This page follows a nanobody (VHH) against the plasmid stabilization system protein from *Calycomorphotria hydatis*. Proteins with this name generally belong to bacterial toxin-antitoxin systems. Structures and outcomes alike were computed, not measured: each reported effect rests on how a structure prediction model scored the interface.

Target sequence: MSMYRIRVMPKARRQIEQITQWYHEQASSDVAETWYSGLVDSLDALTERPDRFDLAREDDAVPFELRAMLYGSGKKRNYRVLYTIQDTEVVVLAVRHVARRDLTIDDLQDA

Starting design: QVQLQESGGGLVQPGGSLRLSCAASGTSFRLKNLGWYRQAPGKERELVASIFASRGAMYAESVEGRFTISRDNVKNTLYLQMNSLKPEDTAMYYCRDMRSKSWGQGTQVTVSS

Structure prediction before any mutation:
């Protein structure tokens, strides 16, 4: 049993839903489901040694350790999962395509 | 063979509550990521809530704050507590391991006045 649990913040959850819907619309329900379930598996696996991924390039812009994991359901890992480790939680702050601009502290704050 | 049995559905008035259960045999839920899905007439099946093996949950925006997913690994059972039910929640509800391609019979939830 992992000592950590996953906490997906509201902004990250909305981003996951938006990406999943995009795949549903642009490809198929099966592709969307594969992407979503693979992401869920990758987030769950992150609780095993969550400090194994490097600090994000935006780490200097926030007052906490910001880490990034690359994810993709196919050959390309074209999404960044931005997260931090707080006590016994892996806190997922954002899920974004790798081609998007650098994050700011405002992008990582929930509404 | 893995078998899933959903139960707890029924007819309820708007604003009411139901608790769905999903019992599994032939597999253990303990280390699995699990989900509740629903399918309304004429619509595609959609994910409603997911729960991580490492604890934690995500919800579709349409049910956030009203539904709660939980599991009991000793009883090998997944639950969905549904509060403040609306007519748009009317659907056949299904549970499963998120990697599975197999579906159970489902349990019908009907919200109408």
């Amino acid at each position: 049993m992992s000592m950590y649990r996953i906490r997906v913040m509201p902004k990250a959850r909305r981003q996951i839903e938006q990406i999943t819907q995009w795949y549903h619309e642009q490809a198929s329900s099966d592709v969307a489901e594969t992407w979503y379930s693979g992401l869920v598996d990758s987030l769950d696996a992150l609780t095993e040694r969550p400090d194994r991924f490097d600090l994000a390039r935006e780490d200097d812009a926030v007052p906490f350790e910001l880490r990034a994991m690359l994810y993709g359901s196919g050959k390309k890992r074209n999404y960044r999962v931005l997260y931090t480790i707080q006590d016994t939680e892996v806190v997922v702050l954002a899920v974004r395509h790798v081609a998007r601009r650098d994050l700011t502290i405002d992008d990582l704050q929930d509404a | 063979q893995v078998q899933l049995q959903e139960s707890g559905g029924g007819l309820v008035q708007p604003g009411g509550s139901l608790r769905l259960s999903c019992a599994a045999s032939g597999t253990s839920f303990r280390l699995k990521n699990l989900g509740w899905y629903r399918q309304a007439p004429g619509k595609e099946r959609e994910l409603v809530a997911s729960i991580f093996a490492s604890r934690g949950a995500m919800y579709a925006e349409s049910v956030e704050g009203r539904f709660t997913i939980s599991r009991d690994n000793v009883k090998n059972t997944l639950y969905l507590q549904m509060n403040s039910l609306k007519p748009e929640d009317t659907a056949m509800y299904y549970c499963r391991d998120m990697r599975s391609k197999s579906w159970g019979q489902g349990t019908q939830v009907t919200v109408s006045s």

Residues are numbered sequentially along each chain, so the nanobody numbers do not follow an antibody scheme.

In the starting model, the nanobody lay across target helices and the strand holding Arg5, Ile6 and Val8. Its CDR2 supplied the greasy center: Phe52 sat against Ile6, Val8, Val40, Leu43 and Asp44, and Met58 covered Val8 and Tyr36. Nearby, Ser54 hydrogen-bonded to Asp44, Ser50 to Tyr36, and the backbone of Arg55 to that of Ile6. In CDR1, Asn33 hydrogen-bonded to Asp41. CDR3 placed Met98 on Tyr36 and Val40, and formed salt bridges from Arg96 to Glu33 and from Arg99 to Asp41. The framework added Glu44 near Ser29 and Leu47 on Tyr36, while Glu61 sat close to the like-charged Glu17.

## Variant 1: F52V/M58I

This variant shortened one CDR2 side chain and reshaped another. It scored far below the starting design, which stayed the current lead. Phe52 had spanned the greasy patch from Ile6 to Leu43, and Met58 had covered Val8 and Tyr36. The model placed the new binder without confidence, so its contacts cannot be read. One likely factor is that valine is too small to fill the space of phenylalanine.

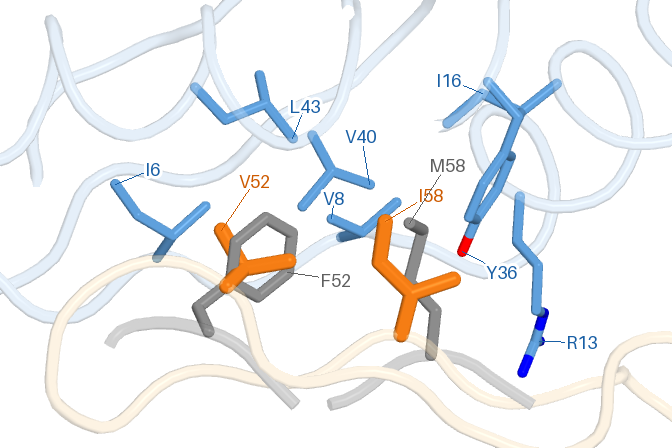
F52V/M58I near target residues Ile6, Val8, Tyr36 and Val40, with old side chains gray, new ones orange and the target blue. Here and below, any dashes link polar atoms that lie close in one sampled model; the text goes by what most predictions agree on, which may be fewer bonds.

## Variant 2: R55I/R99S

Here two arginines were replaced, one in CDR2 and one in CDR3. The calculation strongly disfavored the pair, and neither edit was kept. Arg55 had rested on target Arg5, while Arg99 had formed a salt bridge with Asp41. No trustworthy placement came back. Serine is short and uncharged, so losing the charge pair with Asp41 may have contributed.

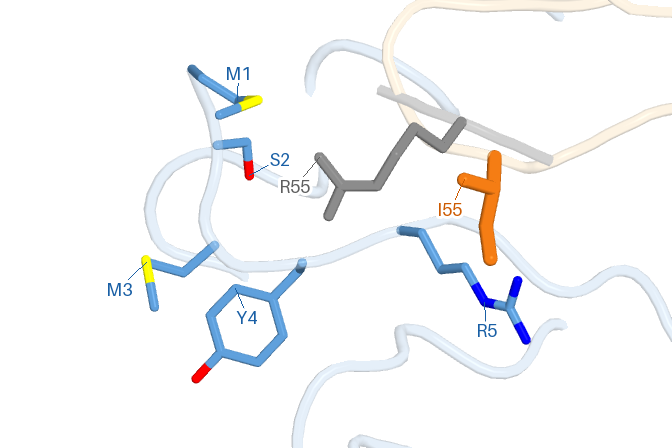
R55I beside target residues Tyr4 and Arg5, with the variant laid onto the earlier design's pose.

## Variant 3: R55Y/G56D

Two neighbors in CDR2 changed together, and predicted binding was greatly reduced. The current lead was unchanged. Arg55 had touched Arg5 and paired through its backbone with Ile6; Gly56 had only grazed Ile6. The model lost confidence in where the binder sat. Aspartate brings a charge close to greasy Ile6, which plausibly counted against it, though Tyr55 may share the blame.

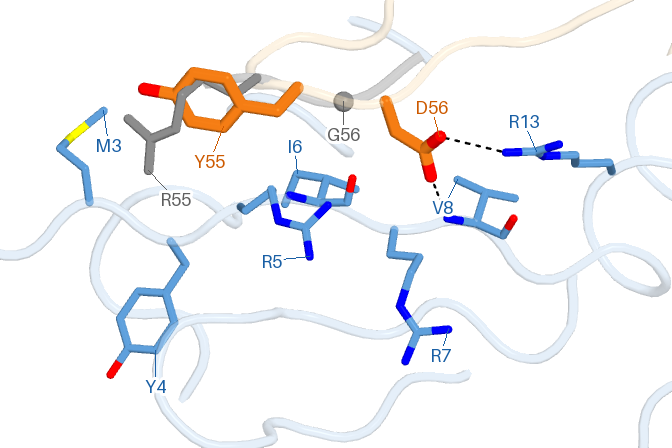
R55Y/G56D near target residues Arg5, Ile6 and Val8.

## Variant 4: Y59R/K101F

One edit lay at the end of CDR2 and the other in CDR3. Together they ranked far lower than the current lead and were dropped. Tyr59 had made slight contact with target Arg13, and Lys101 had no stable contact at all. The predicted pose was too uncertain to interpret. Arg59 would have put a second positive charge near Arg13, a probable source of repulsion.

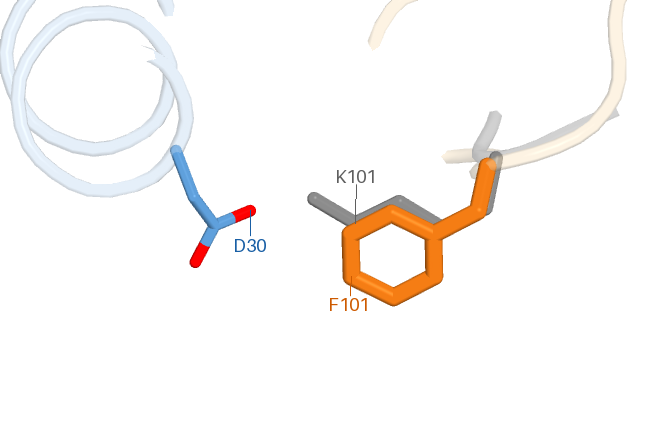
K101F near target residue Asp30, with the variant laid onto the earlier design's pose.

## Variant 5: F52R/A53K

This variant put two positive charges side by side in CDR2. It underperformed the current lead in silico by a wide margin. Phe52 had been buried among Ile6, Val8, Val40 and Leu43, with Ala53 just reaching Asp44. No dependable pose emerged. Asp44 might have welcomed a positive charge, but arginine is a poor substitute for an aromatic ring on a greasy patch, which probably mattered more.

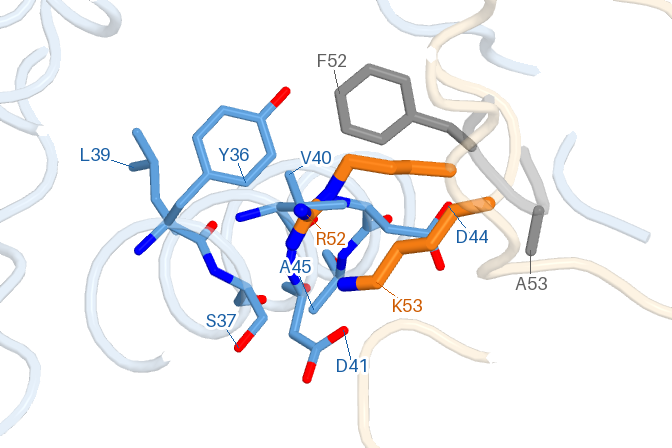
F52R/A53K near target residues Tyr36, Val40, Asp41 and Asp44, with the variant laid onto the earlier design's pose.

## Variant 6: M98I/R99K

Two adjacent CDR3 residues were exchanged for close relatives. Predicted binding was essentially unchanged, so the current lead stayed as it was. Met98 had covered Tyr36 and Val40; Ile98 kept Val40 and took up Ser37 instead of Tyr36. Lys99 preserved the salt bridge with Asp41. The likely reason for the level result is that both edits conserved character, one greasy and one positively charged.

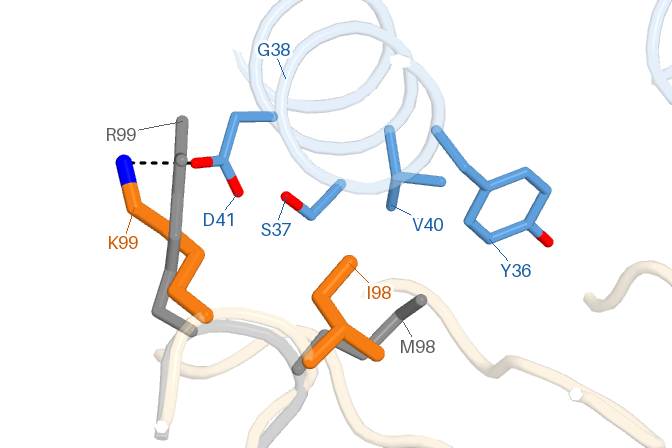
M98I/R99K near target residues Tyr36, Ser37, Val40 and Asp41.

## Variant 7: N33E/S50I

An acid entered CDR1 and a greasy residue entered CDR2. The variant scored far below the current lead. Asn33 had hydrogen-bonded to Asp41 and sat against Val40 and Asp44, while Ser50 had hydrogen-bonded to Tyr36. The binder could not be placed reliably. Glu33 would have faced two target acids, so charge repulsion is a reasonable suspect; Ile50 also gave up a polar partner for Tyr36.

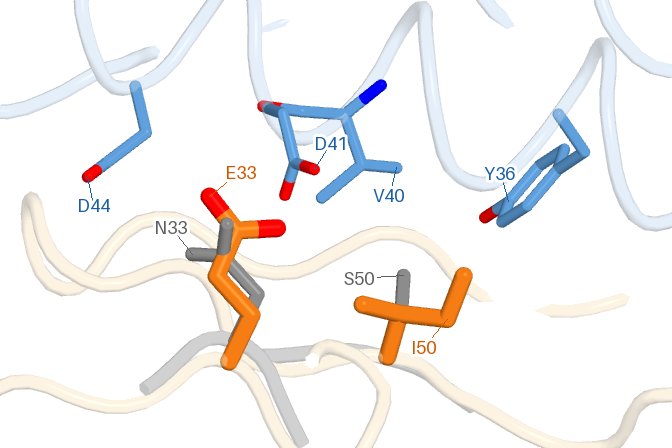
N33E/S50I near target residues Tyr36, Val40, Asp41 and Asp44, with the variant laid onto the earlier design's pose.

## Variant 8: S54Y/Y59R

Both edits fell in CDR2, and the calculation heavily disfavored them. The current lead held. Ser54 had hydrogen-bonded to Asp44 through both backbone and side chain, and had touched Thr47. The contacts of Tyr54 and Arg59 are unknown, because the modelled pose was not credible. Tyrosine is much bulkier than serine and may not have fitted there, while Arg59 again carried a positive charge toward Arg13.

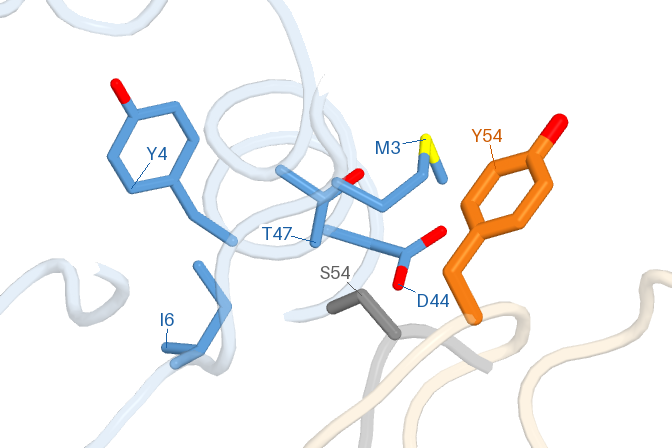
S54Y near target residues Ile6, Asp44 and Thr47.

## Variant 9: L31D/R55G

One edit sat in CDR1 and the other in CDR2. Predicted binding was improved, and both edits were carried into the new current lead. Position 31 had no stable target contact before or after. Gly55 kept only faint contact with Arg5 and Ile6, and Asn33 lost its contact with Asp44. The gain therefore did not come from added contacts. Removing a positive charge from beside Arg5 may have helped, but the two edits were not separated.

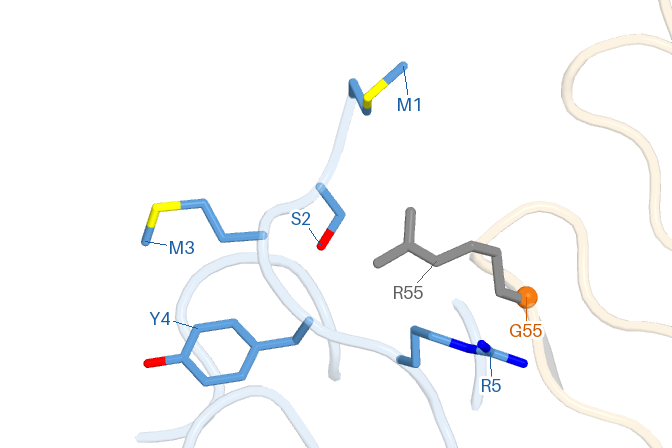
R55G near target residues Tyr4 and Arg5.

## Variant 10: N33D/R99L

This variant altered the two binder residues that shared target Asp41. It ranked lower than the current lead, and neither edit was retained. The binder settled into a different pose: Asp33 formed a salt bridge with Arg13, and Leu99 lay against Val8 and Arg13. The earlier hydrogen bond and salt bridge to Asp41 were gone. An acid at 33 and a greasy residue at 99 both suit Asp41 poorly, which may explain the shift.

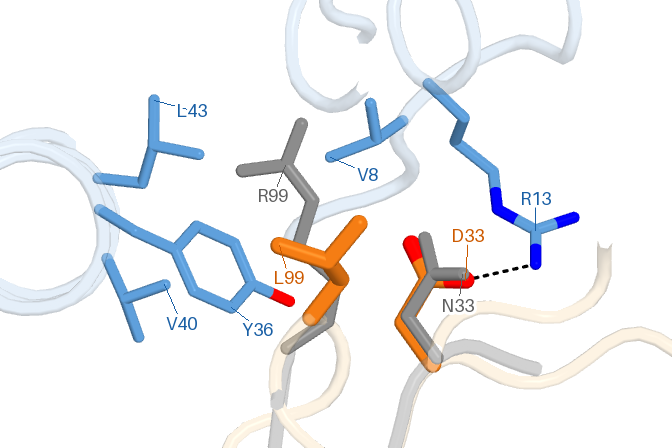
N33D/R99L near target residues Val8, Arg13 and Val40, with the old binder laid onto the new pose.

## Variant 11: F52A/M58E

CDR2 lost an aromatic ring and gained an acid. The variant scored far below the current lead. Phe52 had still covered its patch from Ile6 to Asp44, and Met58 had touched Val8, Arg13 and Tyr36. No usable pose was predicted. Alanine is far too small to replace the ring, probably leaving the greasy patch poorly covered; the share due to Glu58 is unknown.

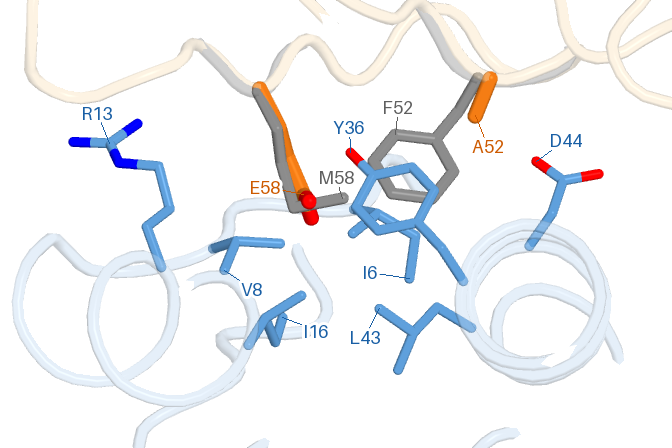
F52A/M58E near target residues Ile6, Val8, Arg13 and Leu43, with the variant laid onto the earlier design's pose.

## Variant 12: M58I/M98L

Two methionines, one in CDR2 and one in CDR3, became branched greasy residues. The variant outperformed the current lead in silico and replaced it, so Ile58 and Leu98 were carried forward. Ile58 kept Val8 and Arg13 but let go of Tyr36. Leu98 held both Tyr36 and Val40. Glu44 lost its contact with His24. Both positions stayed greasy, and the stiffer isoleucine may have suited the site, though the edits were tested only together.

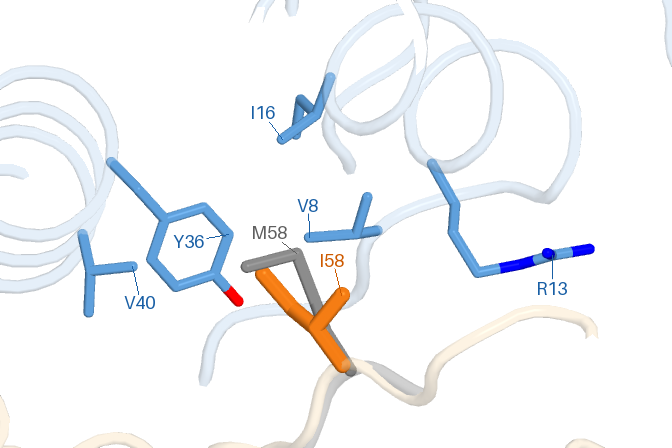
M58I near target residues Val8, Arg13, Tyr36 and Val40.

## Variant 13: G55T/I58F

Two CDR2 side chains grew larger, and predicted binding was reduced. The current lead kept Gly55 and Ile58. Phe58 reached further than Ile58, adding Ile16 and Tyr36 to Val8 and Arg13, and new contacts appeared elsewhere, including a salt bridge from Arg45 to Glu33. Against that, Thr55 lost the backbone pairing with Ile6, and Phe52 lost Val8. The added bulk may have disturbed the fit around Phe52.

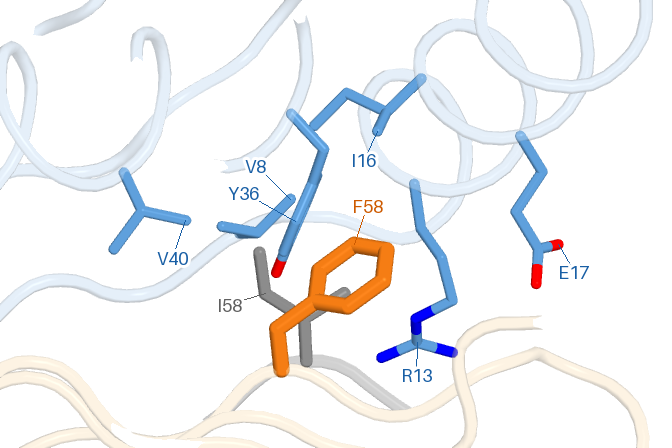
I58F near target residues Val8, Arg13, Ile16 and Tyr36.

## Variant 14: S50D/S54R

Two CDR2 serines became charged residues. The variant ranked far lower than the current lead. Yet Asp50 kept its hydrogen bond and contact with Tyr36, and Arg54 kept its backbone hydrogen bond to Asp44 while adding a salt bridge with Glu48. On paper this looks like a gain, so the contacts do not explain the large drop.

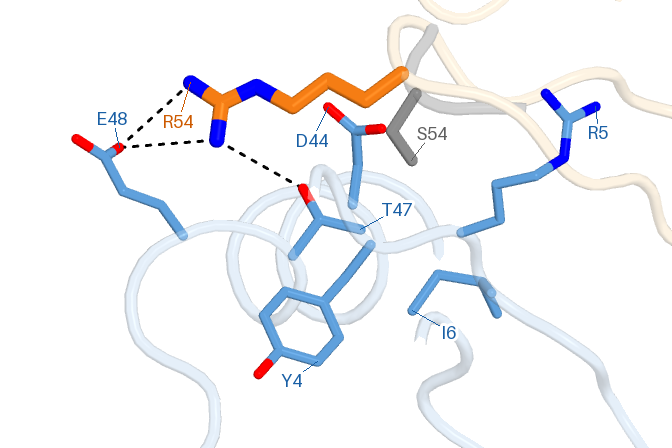
S54R near target residues Asp44, Thr47 and Glu48.

## Variant 15: F52L/G56N

This variant trimmed Phe52 and gave position 56 a polar side chain. It fell far below the current lead. Leu52 held Val40 and Asp44 but lost Ile6, Val8 and Leu43. The side chain of Asn56 gained a hydrogen bond to the backbone of Ile6 and touched Arg5. That evidently did not compensate, perhaps because leucine covers less of the greasy patch than an aromatic ring.

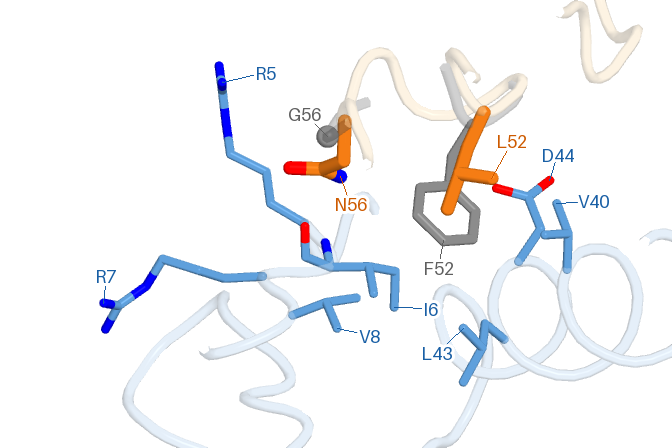
F52L/G56N near target residues Ile6, Val8, Leu43 and Asp44.

## Variant 16: G56D/Y59F

An acid entered the middle of CDR2, and a hydroxyl was removed near its end. Predicted binding was greatly reduced. Asp56 pressed against Ile6, while Phe59 lost the faint contacts Tyr59 had made with Arg13 and Glu17. The backbone pairing of Gly55 with Ile6 also disappeared. A charged side chain against greasy Ile6 is a plausible problem, but Phe59 could have contributed too.

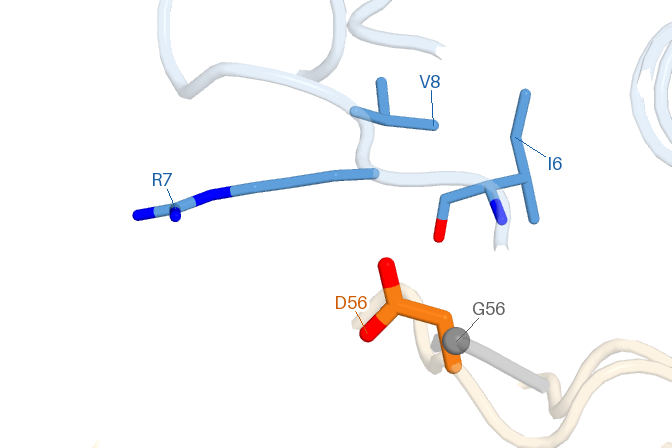
G56D near target residues Ile6 and Val8.

## Variant 17: G55A/I58V

Each edit changed a CDR2 side chain only slightly in size. Even so, the calculation strongly disfavored the variant, and the current lead stood. Ala55 kept the backbone pairing with Ile6 and gained contact with Arg5; Val58 still covered Val8 and Arg13. With the contacts nearly intact, they offer no explanation for so large a loss.

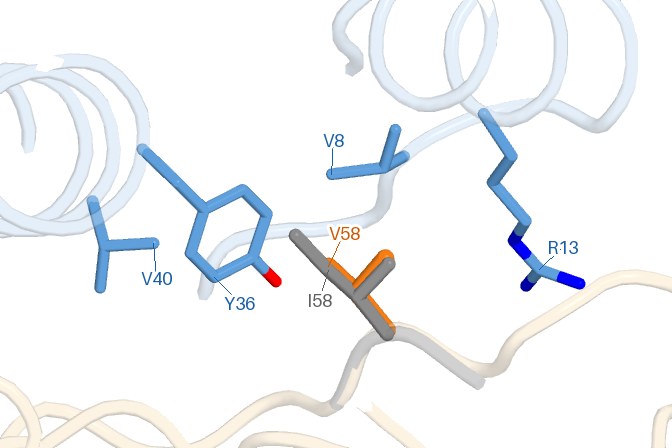
I58V near target residues Val8, Arg13, Tyr36 and Val40.

## Variant 18: N33H/R99N

The two binder residues facing Asp41 changed again, and predicted binding came out level with the current lead. Neither edit was adopted. His33 kept the hydrogen bond to Asp41 and also touched Asp44. Asn99 gave up the salt bridge with Asp41 but hydrogen-bonded to Ser37. The extra contacts of His33 may have offset the lost charge pair.

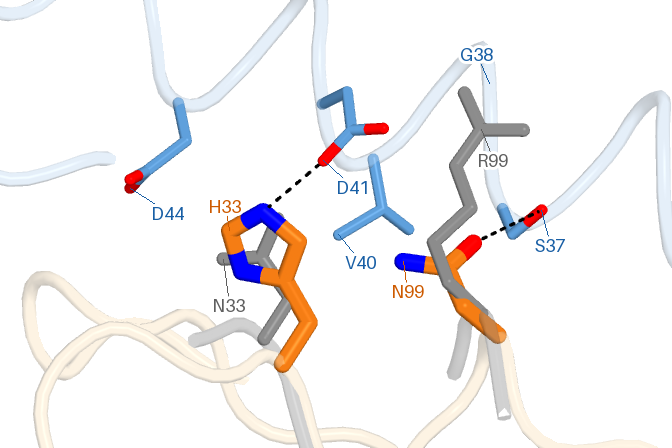
N33H/R99N near target residues Ser37, Val40, Asp41 and Asp44.

## Variant 19: Y59P/L98I

One edit lay at the end of CDR2 and the other in CDR3. The variant scored above the current lead, and both edits were kept. Pro59 made firmer contact with Arg13 than Tyr59 had. Ile98 stayed on Val40 and exchanged Tyr36 for Ser37. Ser54 lost Thr47, and Gly55 lost its backbone pairing with Ile6, so neither contact appears essential. Proline's rigidity may have helped, but the edits were not tested apart.

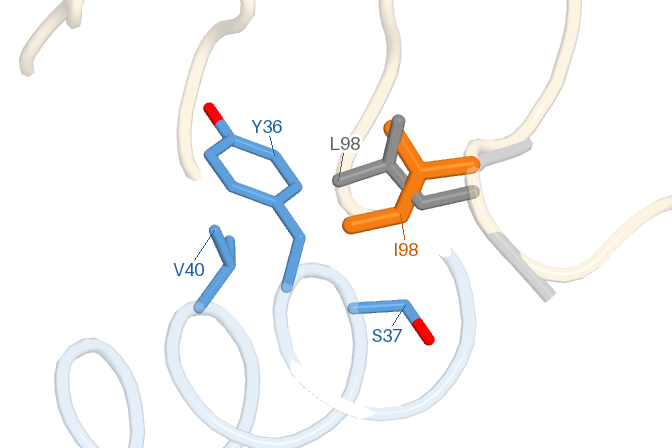
L98I near target residues Tyr36, Ser37 and Val40.

## The final design

The last variant was the overall best, predicted to be far better than the starting design. It carried L31D, R55G, M58I, Y59P and M98I, the last reached by way of leucine.

Final design: QVQLQESGGGLVQPGGSLRLSCAASGTSFRDKNLGWYRQAPGKERELVASIFASGGAIPAESVEGRFTISRDNVKNTLYLQMNSLKPEDTAMYYCRDIRSKSWGQGTQVTVSS

Its modelled interface was confident. Phe52 still filled the greasy patch, with Ile58 and Ile98 on either side. Asn33 and Arg99 shared Asp41, and Ser54 held Asp44. Salt bridges joined Arg96 to Glu33, Lys101 to Asp30 and Glu64 to Arg13.

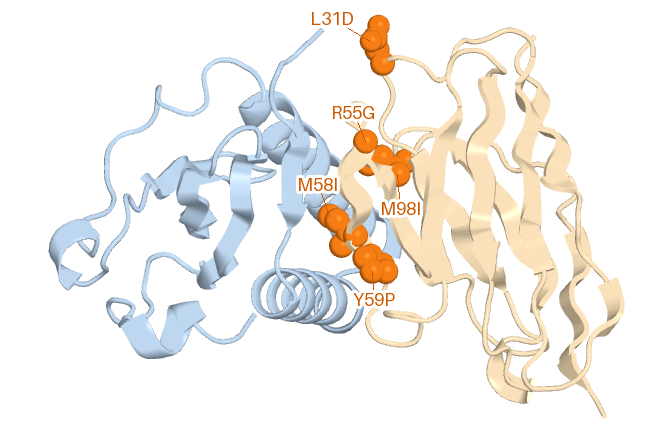
The whole final complex, with the target pale blue, the binder pale orange and the side chains that differ from the start shown as orange spheres.

## What this target wants from a binder

The predictions favored a large aromatic residue at 52, over Ile6, Val8, Val40 and Leu43. Valine, arginine, alanine and leucine all scored far lower there, though always alongside another edit. Position 58 wanted a greasy side chain on Val8 and Arg13, with isoleucine the best supported. Position 98 accepted methionine, leucine or isoleucine against Val40.

Around Asp41, the predictions favored a neutral polar residue at 33, asparagine or histidine, and disfavored acids. At 99, arginine or lysine supplied the matching charge; asparagine held level only beside His33, while serine and leucine appeared in variants that scored lower.

Small residues looked safest along the middle of CDR2. Serine at 50 and 54 was never bettered, and neither was glycine at 56. Glycine at 55 arrived with an improvement, and the larger residues tried there all came in lower-scoring variants. At 59, proline was favored, while arginine, close to Arg13, failed in both pairings.

The things to avoid, then, are acids facing Asp41 and Asp44, extra positive charge beside Arg13, and charged or undersized residues over the greasy patch. New contacts alone were a poor guide, since several variants gained them and still scored lower. Because the edits were tested in pairs, the weight of each single change remains uncertain.